Engineer: One arginine stands out on this target. It sits on a helix with a lysine one turn further along, so a binder meets a strongly positive patch beside greasy surface. The target is a hemerythrin-like domain-containing protein from Pseudomonadota.
Target sequence: MAATDARLINWDDNLTTGVADMDEQHRILVNTLNEANLSLTDETSFEVLEQITRDLLSYALYHFETEEQLMQDSNYAEARPQEAETHLQQHRSFSAKVVEVRNQIKAGNRIPRDDLLSFLNNWLVNHILNTDKKLGAFLTSR
The binder is a 64-residue, three-helix miniprotein.
Starting binder: SENMLLDKLERLAEAMYKGDYKGARKETDDFFDILRSSDLSEEEKRDMAMTALFAIIVGFLAAN

Modelled complex:
């Protein structure tokens, strides 16, 4: 218990969507964020950060393609137009957050590493619980 | 060089907003090429790399 790190996401059946491809990819994302939290310290080299970031990008593109195919094949936007629109509105929120971070760096401010990682962990868990499980429930109810 | 990095972060955000995944990959690659060759301190490079990681992860999950 003393070794339990609050920065780590423990996989829980509550995170399971019931769609095998989504669940597999979500486990990989959780493991990748946990690895980032364990590996990224004040002494982590740029080369390790670059490798982690490039690996996450490659997997993110793969996951986006999987999700888009599932949504297209199921006609999610026709069946759940408000939930599909809420999903798209998250992209606006993301864009505004990236600009905010850019502006803080431009002003000479830094975002503490732990605050950033905590935000990402909370965002991932909440996104799975509130957004991906809705898509999963739709897909398994057909 | 810092302005170039900040410009790439903005372009990355725009690409992710549009769902332009090839563009996002390109902007990420450009960002790290510039960062690697920059004269920023090791701490500054780590901070910028963490910002790019945040942008990628949040954009990835927002597409769900």
């Amino acid at each position: 218990m003393a070794a339990t790190d609050a920065r780590l996401i423990n996989w829980d059946d509550n995170l399971t969507t019931g769609v095998a491809d989504m669940d597999e990819q979500h486990r990989i994302l959780v493991n990748t964020l946990n690895e980032a939290n364990l590996s990224l310290t004040d002494e982590t080299s740029f080369e390790v950060l670059e490798q982690i970031t490039r690996d996450l990008l490659s997997y993110a593109l793969y996951h986006f393609e999987t999700e888009e195919q599932l949504m297209q094949d199921s006609n999610y936007a026709e069946a759940r137009p408000q939930e599909a629109e809420t999903h798209l509105q998250q992209h606006r929120s993301f864009s505004a957050k990236v600009v905010e971070v850019r502006n803080q760096i431009k002003a000479g401010n830094r975002i503490p590493r732990d605050d950033l990682l905590s935000f990402l962990n909370n965002w991932l868990v909440n996104h799975i619980l509130n957004t991906d499980k809705k898509l999963g429930a739709f897909l398994t109810s057909r | 060089s810092e302005n170039m990095l900040l410009d790439k972060l903005e372009r990355l955000a725009e690409a992710m907003y549009k769902g332009d995944y090839k563009g996002a990959r390109k902007e990420t690659d450009d960002f790290f090429d510039i960062l690697r060759s920059s004269d920023l301190s090791e701490e500054e490079k780590r901070d910028m790399a963490m910002t790019a990681l945040f942008a990628i992860i949040v954009g990835f999950l927002a597409a769900n």
How does it sit on that arginine?

Analyst: The arginine is R102 on the target, and the lysine is K106. The binder's E10 forms a salt bridge with R102, and its L6 lies against both. Helix 3 of the binder supplies most of the greasy contact, with M50, F54 and I57 reaching target residues such as V101, L116 and L120. On helix 2, D29 pairs with the target's R54 and R36 with its E50. All of this is computed: the structures are models, and every outcome is a predicted change in binding that nobody has measured.

Engineer: Start with helices 1 and 2. Is the E10D/D33R variant predicted to bind the target weaker than the starting design, or stronger?

Analyst: Probably neither; the prediction is roughly equal, so the starting design stays the best design so far. D10 keeps the salt bridge with the target's R102, plausibly because aspartate is shorter but carries the same charge. D33 only grazed R54 on the target, and R33 finds no lasting partner.

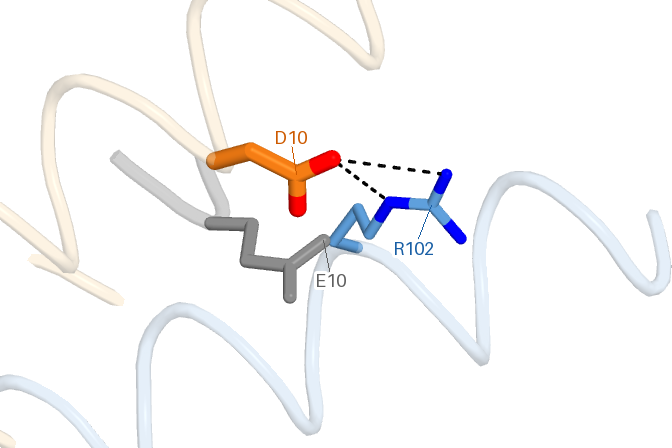
Close-up of the E10D substitution beside target residue R102, with the old side chain in gray, the new one in orange and the target in blue. Throughout, dashed lines are the polar contacts of just the one model drawn; the description keeps to bonds found in a majority of the models.

Engineer: Does Y21M/V58T strengthen the predicted binding of the binder to the target?

Analyst: No, predicted binding stays about the same, and the starting design is kept. Y21, on helix 2, touches the target's L61, F64 and E68 and hydrogen-bonds to E68. M21 keeps only L61. On helix 3, T58 still rests on F94, as V58 did. The contacts lost at position 21 would suggest a penalty, so they don't explain the tie.

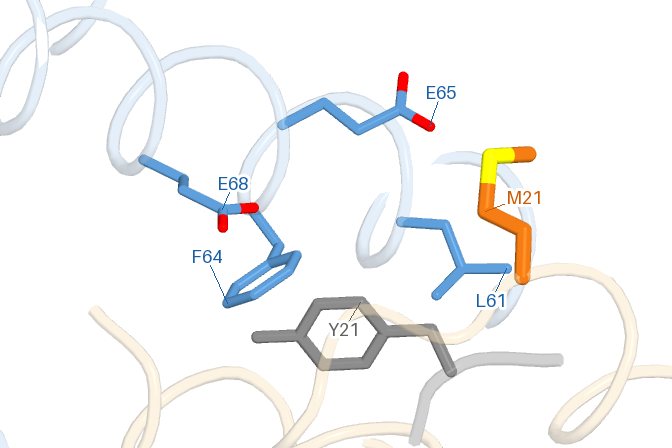
Close-up of the Y21M substitution with target residues L61, F64, E65 and E68.

Engineer: Rate V58I/A63I, two larger side chains on helix 3, as a modification to the binder's predicted binding.

Analyst: Neutral, most likely; the starting design is still the one to build on. I58 keeps F94 and adds the target's F119 and W123, as a larger greasy side chain might. I63 touches F64 and H91, but the backbone hydrogen bond that residue 63 made to H91 is gone. Those changes may offset each other.

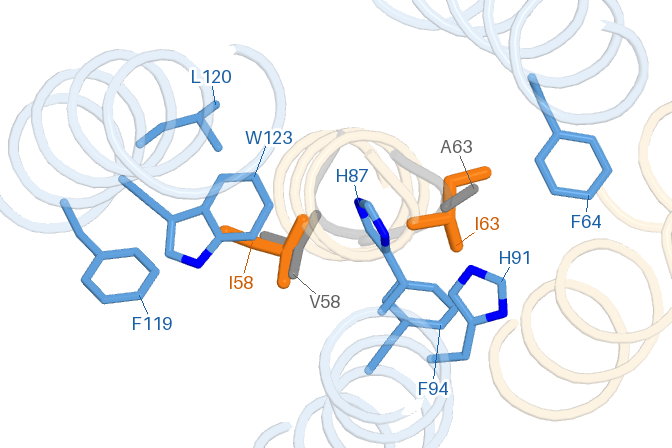
Close-up of the V58I and A63I substitutions with target residues F64, H87, H91, F94, F119, L120 and W123.

Engineer: State whether A13G/R46E is favourable or unfavourable for predicted binding.

Analyst: Neither; it looks neutral in the prediction, and the starting design remains in place. A13, on helix 1, sits against the target's V98, and G13 has no side chain to do so. At the start of helix 3, R46 hydrogen-bonds to the backbone of D42 and touches T44 and L49. E46 loses that bond but keeps L49 and gains F46. The carbon chain of a glutamate can still cover greasy surface, which may soften the loss.

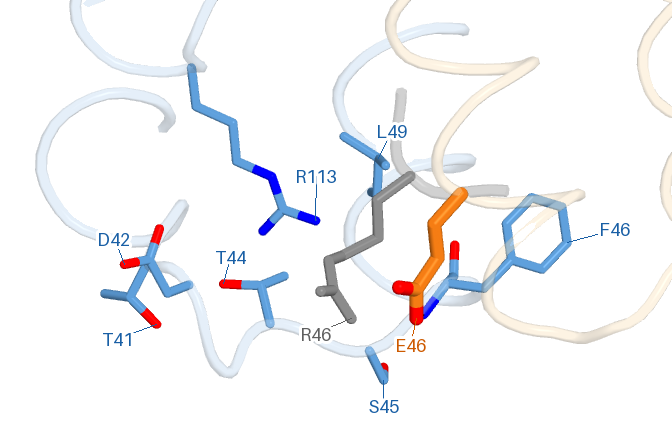
Close-up of the R46E substitution with target residues T41, D42, T44, S45, F46, L49 and R113.

Engineer: Explain whether the R36Y/E44Q variant gains or loses predicted affinity for the target compared with the best design so far.

Analyst: Neither; affinity is predicted to be conserved, and nothing is carried forward. R36, on helix 2, lies on the target's F46 and pairs with E50, but it also sits near R54, another positive charge. Y36 keeps F46 and drops both charge effects, one helpful and one unhelpful, so they may cancel. Residue 44 has no lasting contact as glutamate or as glutamine.

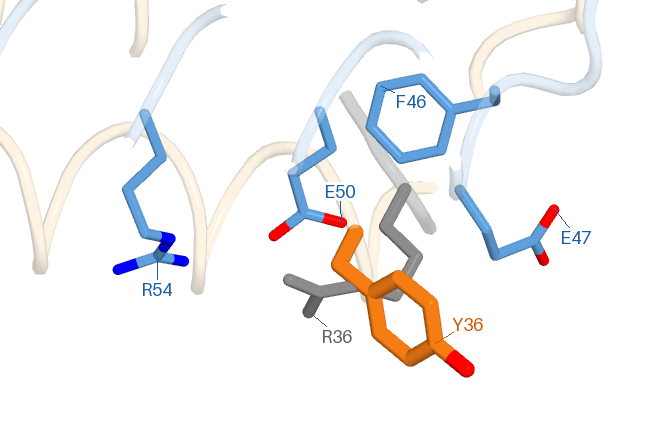
Close-up of the R36Y substitution with target residues F46, E47, E50 and R54.

Engineer: Is the Y17F/L61Y variant expected to be a weaker binder than the best design so far, or a stronger one?

Analyst: Probably neither; the two are predicted to be about level, so the starting design holds. Y17, on helix 1, touches the target's H91 and R92 and hydrogen-bonds to R92. F17 lacks the hydroxyl and just skims R92. Near the end of helix 3, Y61 keeps W123 and gains F119, but loses L124 and H127, including a backbone hydrogen bond. The new aromatic contact may make up for some of this.

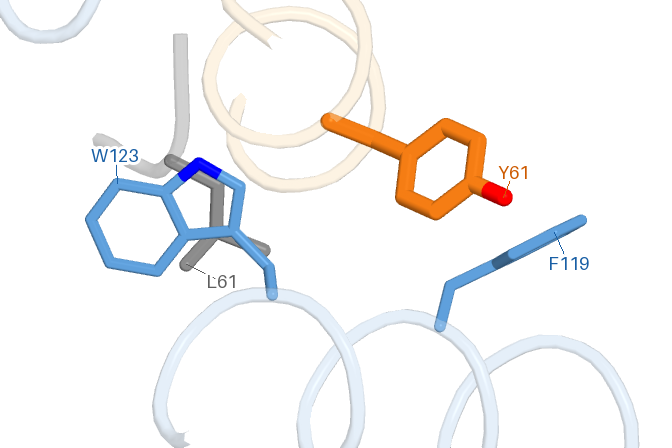
Close-up of the L61Y substitution with target residues F119 and W123, the old binder laid onto the new pose.

Engineer: Does D29N/A63I strengthen the predicted binding?

Analyst: No, it stays about the same by prediction, and the starting design is retained. D29, on helix 2, has a salt bridge with the target's R54, and N29 replaces it with a hydrogen bond. Asparagine is uncharged but still polar, which may be enough here. I63 again trades the backbone bond to H91 for side-chain contact with H91.

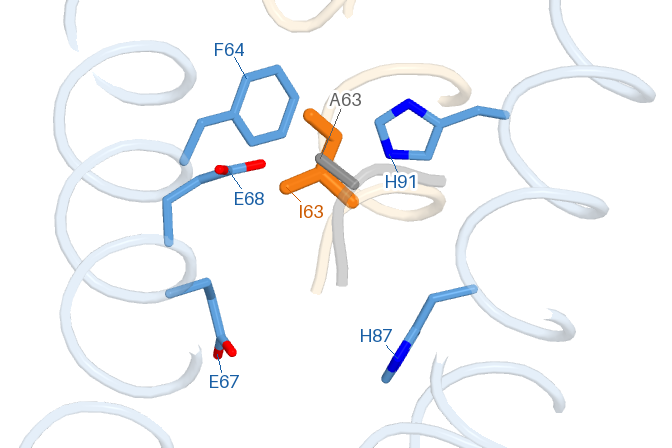
Close-up of the A63I substitution with target residues F64, E67, E68, H87 and H91.

Engineer: Rate D7E/F54V, which swaps a large aromatic on helix 3 for a small side chain.

Analyst: Neutral, most likely, so the starting design still leads. F54 reaches the target's K97, V101, L116, F119 and L120, while V54 keeps only L116. D7 was at the edge of R102, and E7 makes no steady contact. So much lost surface would normally count against a variant; the contacts don't show why the prediction holds level.

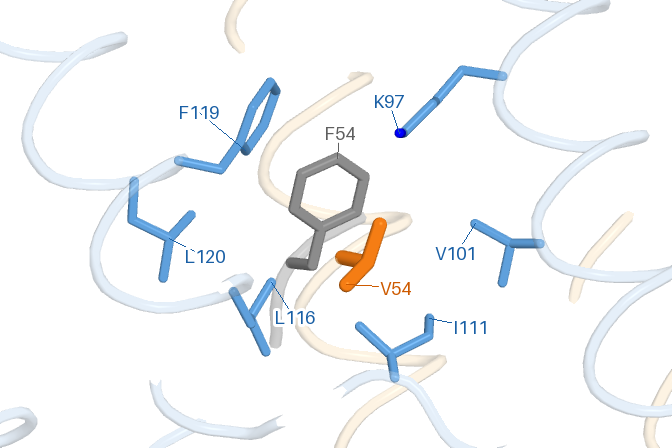
Close-up of the F54V substitution with target residues K97, V101, I111, L116, F119 and L120.

Engineer: State whether R46E/I57V is favourable or unfavourable for predicted binding.

Analyst: Favourable, by a plain margin in the prediction, and it becomes the best design so far. E46 again swaps the bond to the D42 backbone for contact with the target's F46, keeping L49. V57 gives up L56 but keeps L120. These are small changes, and they don't account for the gain. R46E came out level when paired with A13G, so the credit can't be assigned to either substitution.

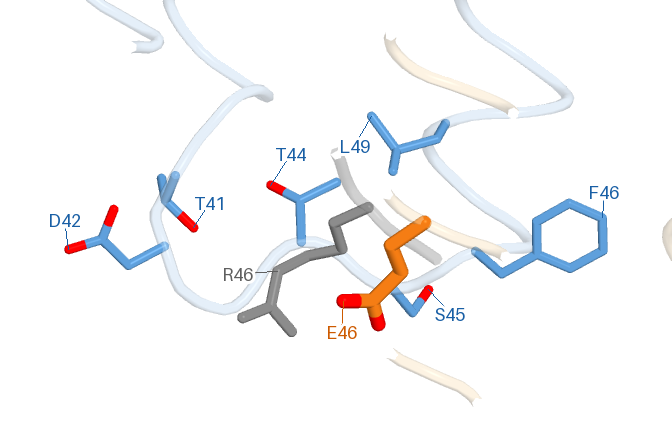
Close-up of the R46E substitution with target residues T41, D42, T44, S45, F46 and L49.

Engineer: From that design, explain whether the M50Y/I56Y variant gains or loses predicted affinity.

Analyst: It gains affinity, by a large predicted margin, and both tyrosines are carried forward. In the design before it, M50 touches only the target's L49; Y50 adds R110 and R113. Y56 keeps L57 and adds F94. E2, at the start of helix 1, now forms salt bridges with R102 and K106, while E10 lets go of R102. A likely reason is that broad aromatic rings cover more of this mixed surface, but the two tyrosines' shares can't be separated.

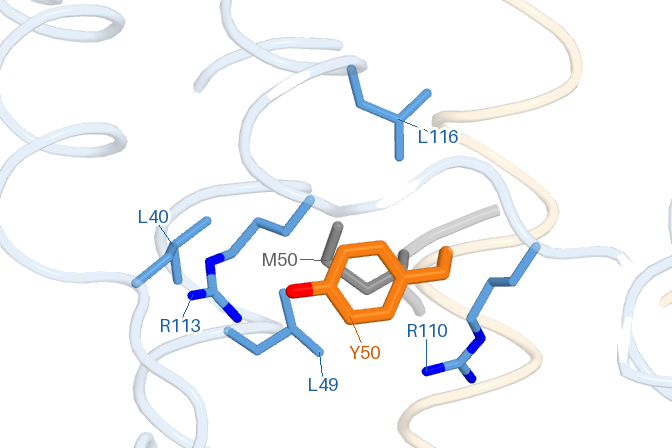
Close-up of the M50Y substitution with target residues L40, L49, R110, R113 and L116.

Engineer: Is the predicted binding of the L6M/A24S variant weaker than that of this new best design, or stronger?

Analyst: Weaker, most likely, by a plain predicted margin, so L6 and A24 stay. M6 keeps the target's R102 and even adds V98 and V99. S24 still touches L61, though a polar hydroxyl may suit that leucine less well than a methyl group. Elsewhere, the binder's D47 loses a salt bridge with R102. Which substitution does the harm is open.

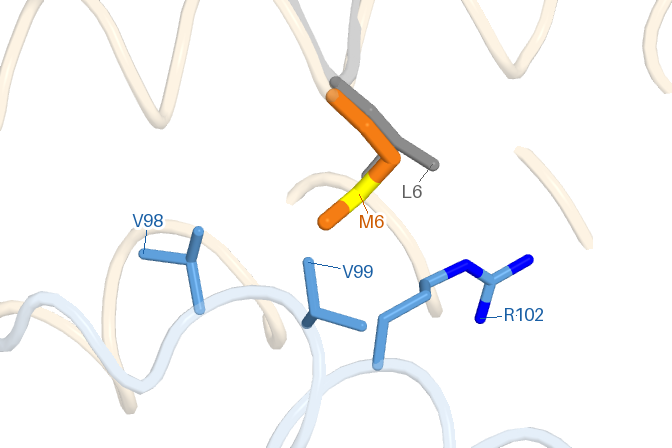
Close-up of the L6M substitution with target residues V98, V99 and R102.

Engineer: Does E2I/E10Q, which removes two negative charges from helix 1, strengthen the predicted binding?

Analyst: No, binding is predicted to get much weaker, and both glutamates are kept. E2 has been pairing with the target's R102 and K106, and I2 touches nothing steadily. Q10 stays against V98, just as E10 did. D47 also loses its salt bridge with R102. An uncharged isoleucine can't answer two positive charges, which probably matters, although the paired substitution leaves some doubt.

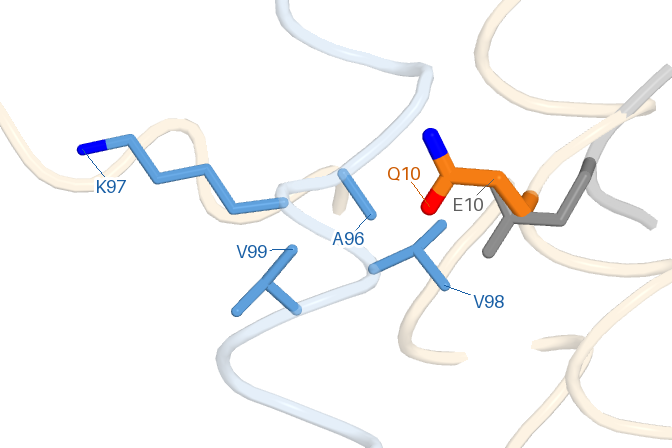
Close-up of the E10Q substitution with target residues A96, K97, V98 and V99.

Engineer: Rate E42Q/E44A, at the start of helix 3.

Analyst: Harmful, most likely, to a plain degree in the prediction; the double-tyrosine design remains the best. Q42 keeps the target's F46, and E44 was only at the fringe of R102. The larger change is elsewhere: E2 loses its salt bridges with R102 and K106, and D7 picks up just one, with R102. Less negative charge on the binder may suit this positive patch poorly. E44Q was neutral earlier, in a different pair and background.

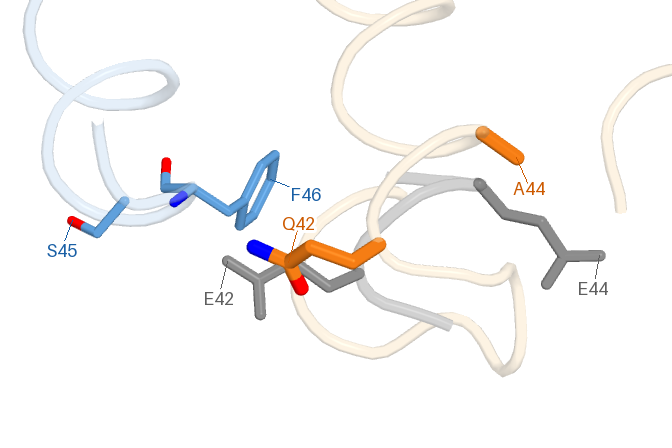
Close-up of the E42Q and E44A substitutions with target residues S45 and F46.

Engineer: State whether Y17H/F31Y is favourable or unfavourable.

Analyst: Favourable, plainly so in the prediction, and it becomes the best design so far. Y17 was only skimming the target's R92. The side chain of H17 hydrogen-bonds to the backbone of R92 and F94, in a loop. Residue 31 has no steady target contact before or after. The likelier source of the gain is therefore the polar histidine ring, though the pair doesn't prove it.

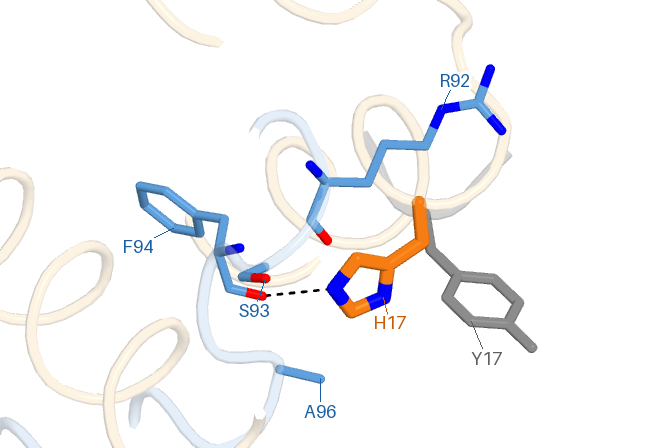
Close-up of the Y17H substitution with target residues R92, S93, F94 and A96.

Engineer: Explain whether K45E/L53A, both on helix 3, gains or loses predicted affinity compared with that design.

Analyst: It loses affinity, by a large predicted margin, so K45 and L53 stay. K45 lies on the target's F46, and L53 sits among T53, L57 and L116. The variant can't be placed reliably on the target, so its new contacts can't be read. Cutting leucine to alanine removes greasy bulk from a greasy spot, a plausible part of the loss, but the charge reversal at 45 may contribute too.

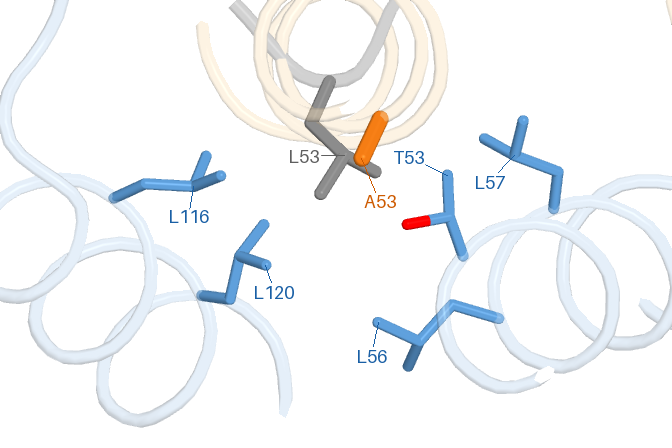
Close-up of the L53A substitution with target residues T53, L56, L57, L116 and L120.

Engineer: The L12F/H17Y variant puts the tyrosine back at 17. Is its predicted binding weaker or stronger?

Analyst: Weaker, most likely, by a plain predicted margin; L12 and H17 are retained. F12 keeps the target's F94 and adds L57. Y17 loses the side-chain bonds to the backbone of R92 and F94, leaving only a backbone-to-backbone bond with R92. A24 and R25 also come off L61. This agrees with a useful histidine at 17, but L12F may share the blame.

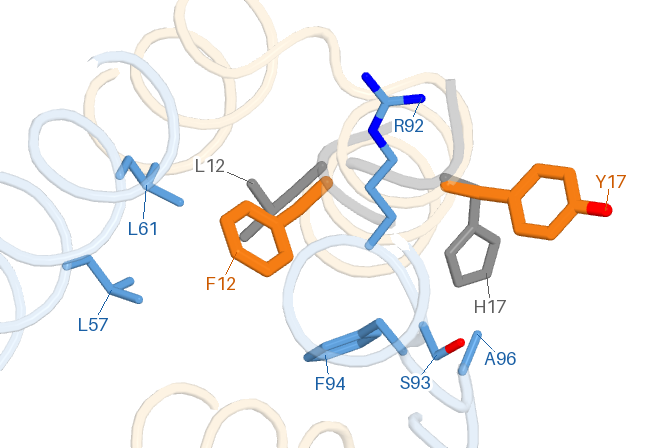
Close-up of the L12F and H17Y substitutions with target residues L57, L61, R92, S93, F94 and A96.

Engineer: Does R25S/L35I, on helix 2, strengthen the predicted binding?

Analyst: No, binding is predicted to get much weaker, and the histidine design stays on top. R25 pairs with the target's E65 and covers L61 and Y62. S25 only grazes L61, and being short and uncharged it can't replace that salt bridge, which probably hurts. I35 still sits on F46, as L35 did. A backbone bond between the binder's A55 and the target's S95 also disappears.

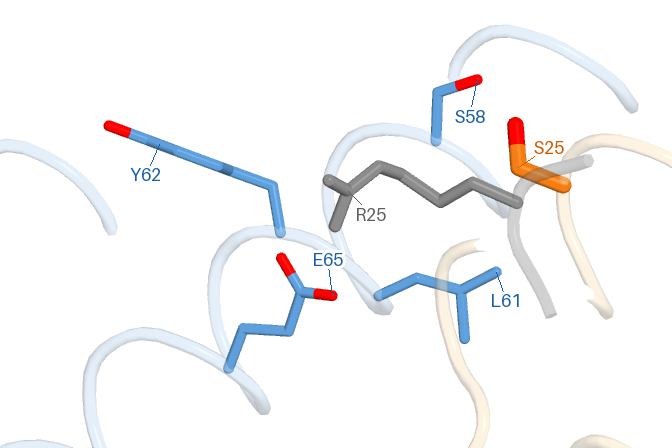
Close-up of the R25S substitution with target residues S58, L61, Y62 and E65.

Engineer: Rate K22R/G59H, which puts a ring where helix 3 had a glycine.

Analyst: Harmful, most likely, and strongly so in the prediction; K22 and G59 are kept. R22 holds the same salt bridge with the target's E65. H59 gains contact with S93 and F94, including side-chain hydrogen bonds to their backbone. Yet Y56 loses its hydrogen bond to W123, and F54 comes away from I105. The bulk of the new ring may disturb its neighbours, so a gain in local contacts doesn't guarantee a better fit.

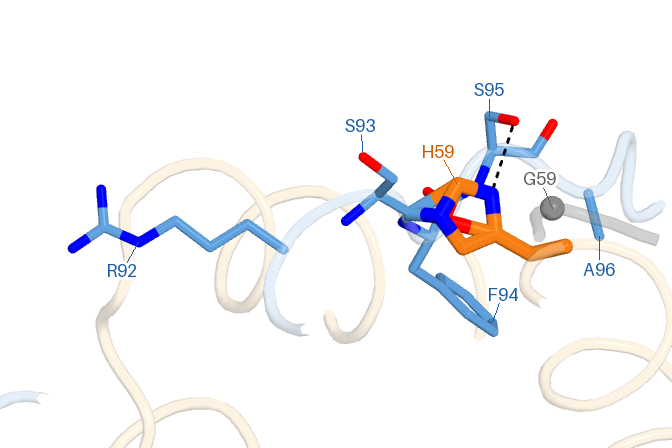
Close-up of the G59H substitution with target residues R92, S93, F94, S95 and A96.

Engineer: State whether K18P/A24E is favourable or unfavourable.

Analyst: Unfavourable, with a large predicted loss, so neither substitution is carried forward. K18 only brushes the target's R92, and A24 sits on L61. The variant has no dependable placement, so its contacts can't be read. Proline tends to disrupt a helix, and position 18 is in helix 1, a probable cause. The charged glutamate at 24 can't be cleared of blame either.

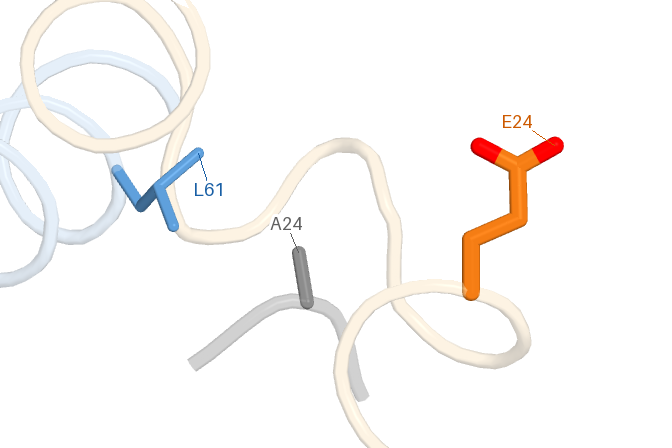
Close-up of the A24E substitution near target residue L61, the variant laid onto the earlier design's pose.

Engineer: Which design stands as the best overall, and what does it carry?

Analyst: The one with Y17H/F31Y, added to R46E/I57V and M50Y/I56Y. It is predicted to bind far more strongly than the starting design.
Final binder: SENMLLDKLERLAEAMHKGDYKGARKETDDYFDILRSSDLSEEEKEDMAYTALFAYVVGFLAAN

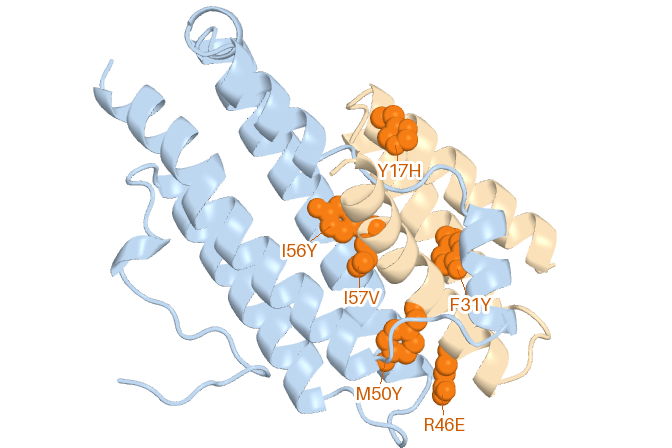
The whole final complex, with the target in pale blue, the binder in pale orange and the side chains that differ from the start as orange spheres.

Engineer: So what does this target want from a binder?

Analyst: The predictions favor negative charge facing the target's R102 and K106. In the final model E2 does that job, and both variants that lost its salt bridges fared worse, though each carried other changes. Opposite the target's E65, they favor positive charge: K22 and R25 pair with it, arginine at 22 keeps the pairing, and serine at 25 came with a large predicted loss. D29 and D33 face R54, but asparagine at 29 and arginine at 33 were tolerated in the starting design, so those positions look less demanding.

Helix 3 carries the greasy centre. Y50 lies on L49 and R113, while Y56 reaches F94, L120 and W123 and hydrogen-bonds to W123 and to the backbone of Q90. Tyrosine at both positions came with a large predicted gain. L53 fills the space among T53, L57 and L116, and leucine looks worth keeping there. At 17, histidine is favored over tyrosine in both directions tried, always with a partner substitution. Positions 58 and 63 accept modest changes in size, at least in the starting design.

What to avoid is a proline inside helix 1, a bulky ring at 59, and polar or charged replacements for A24, which sits on L61. Each of those came in a pair, so treat them as cautions rather than settled rules. Above all, don't judge a substitution by its own new contacts alone: H59 and M6 both gained some, and their variants were still predicted to bind less well.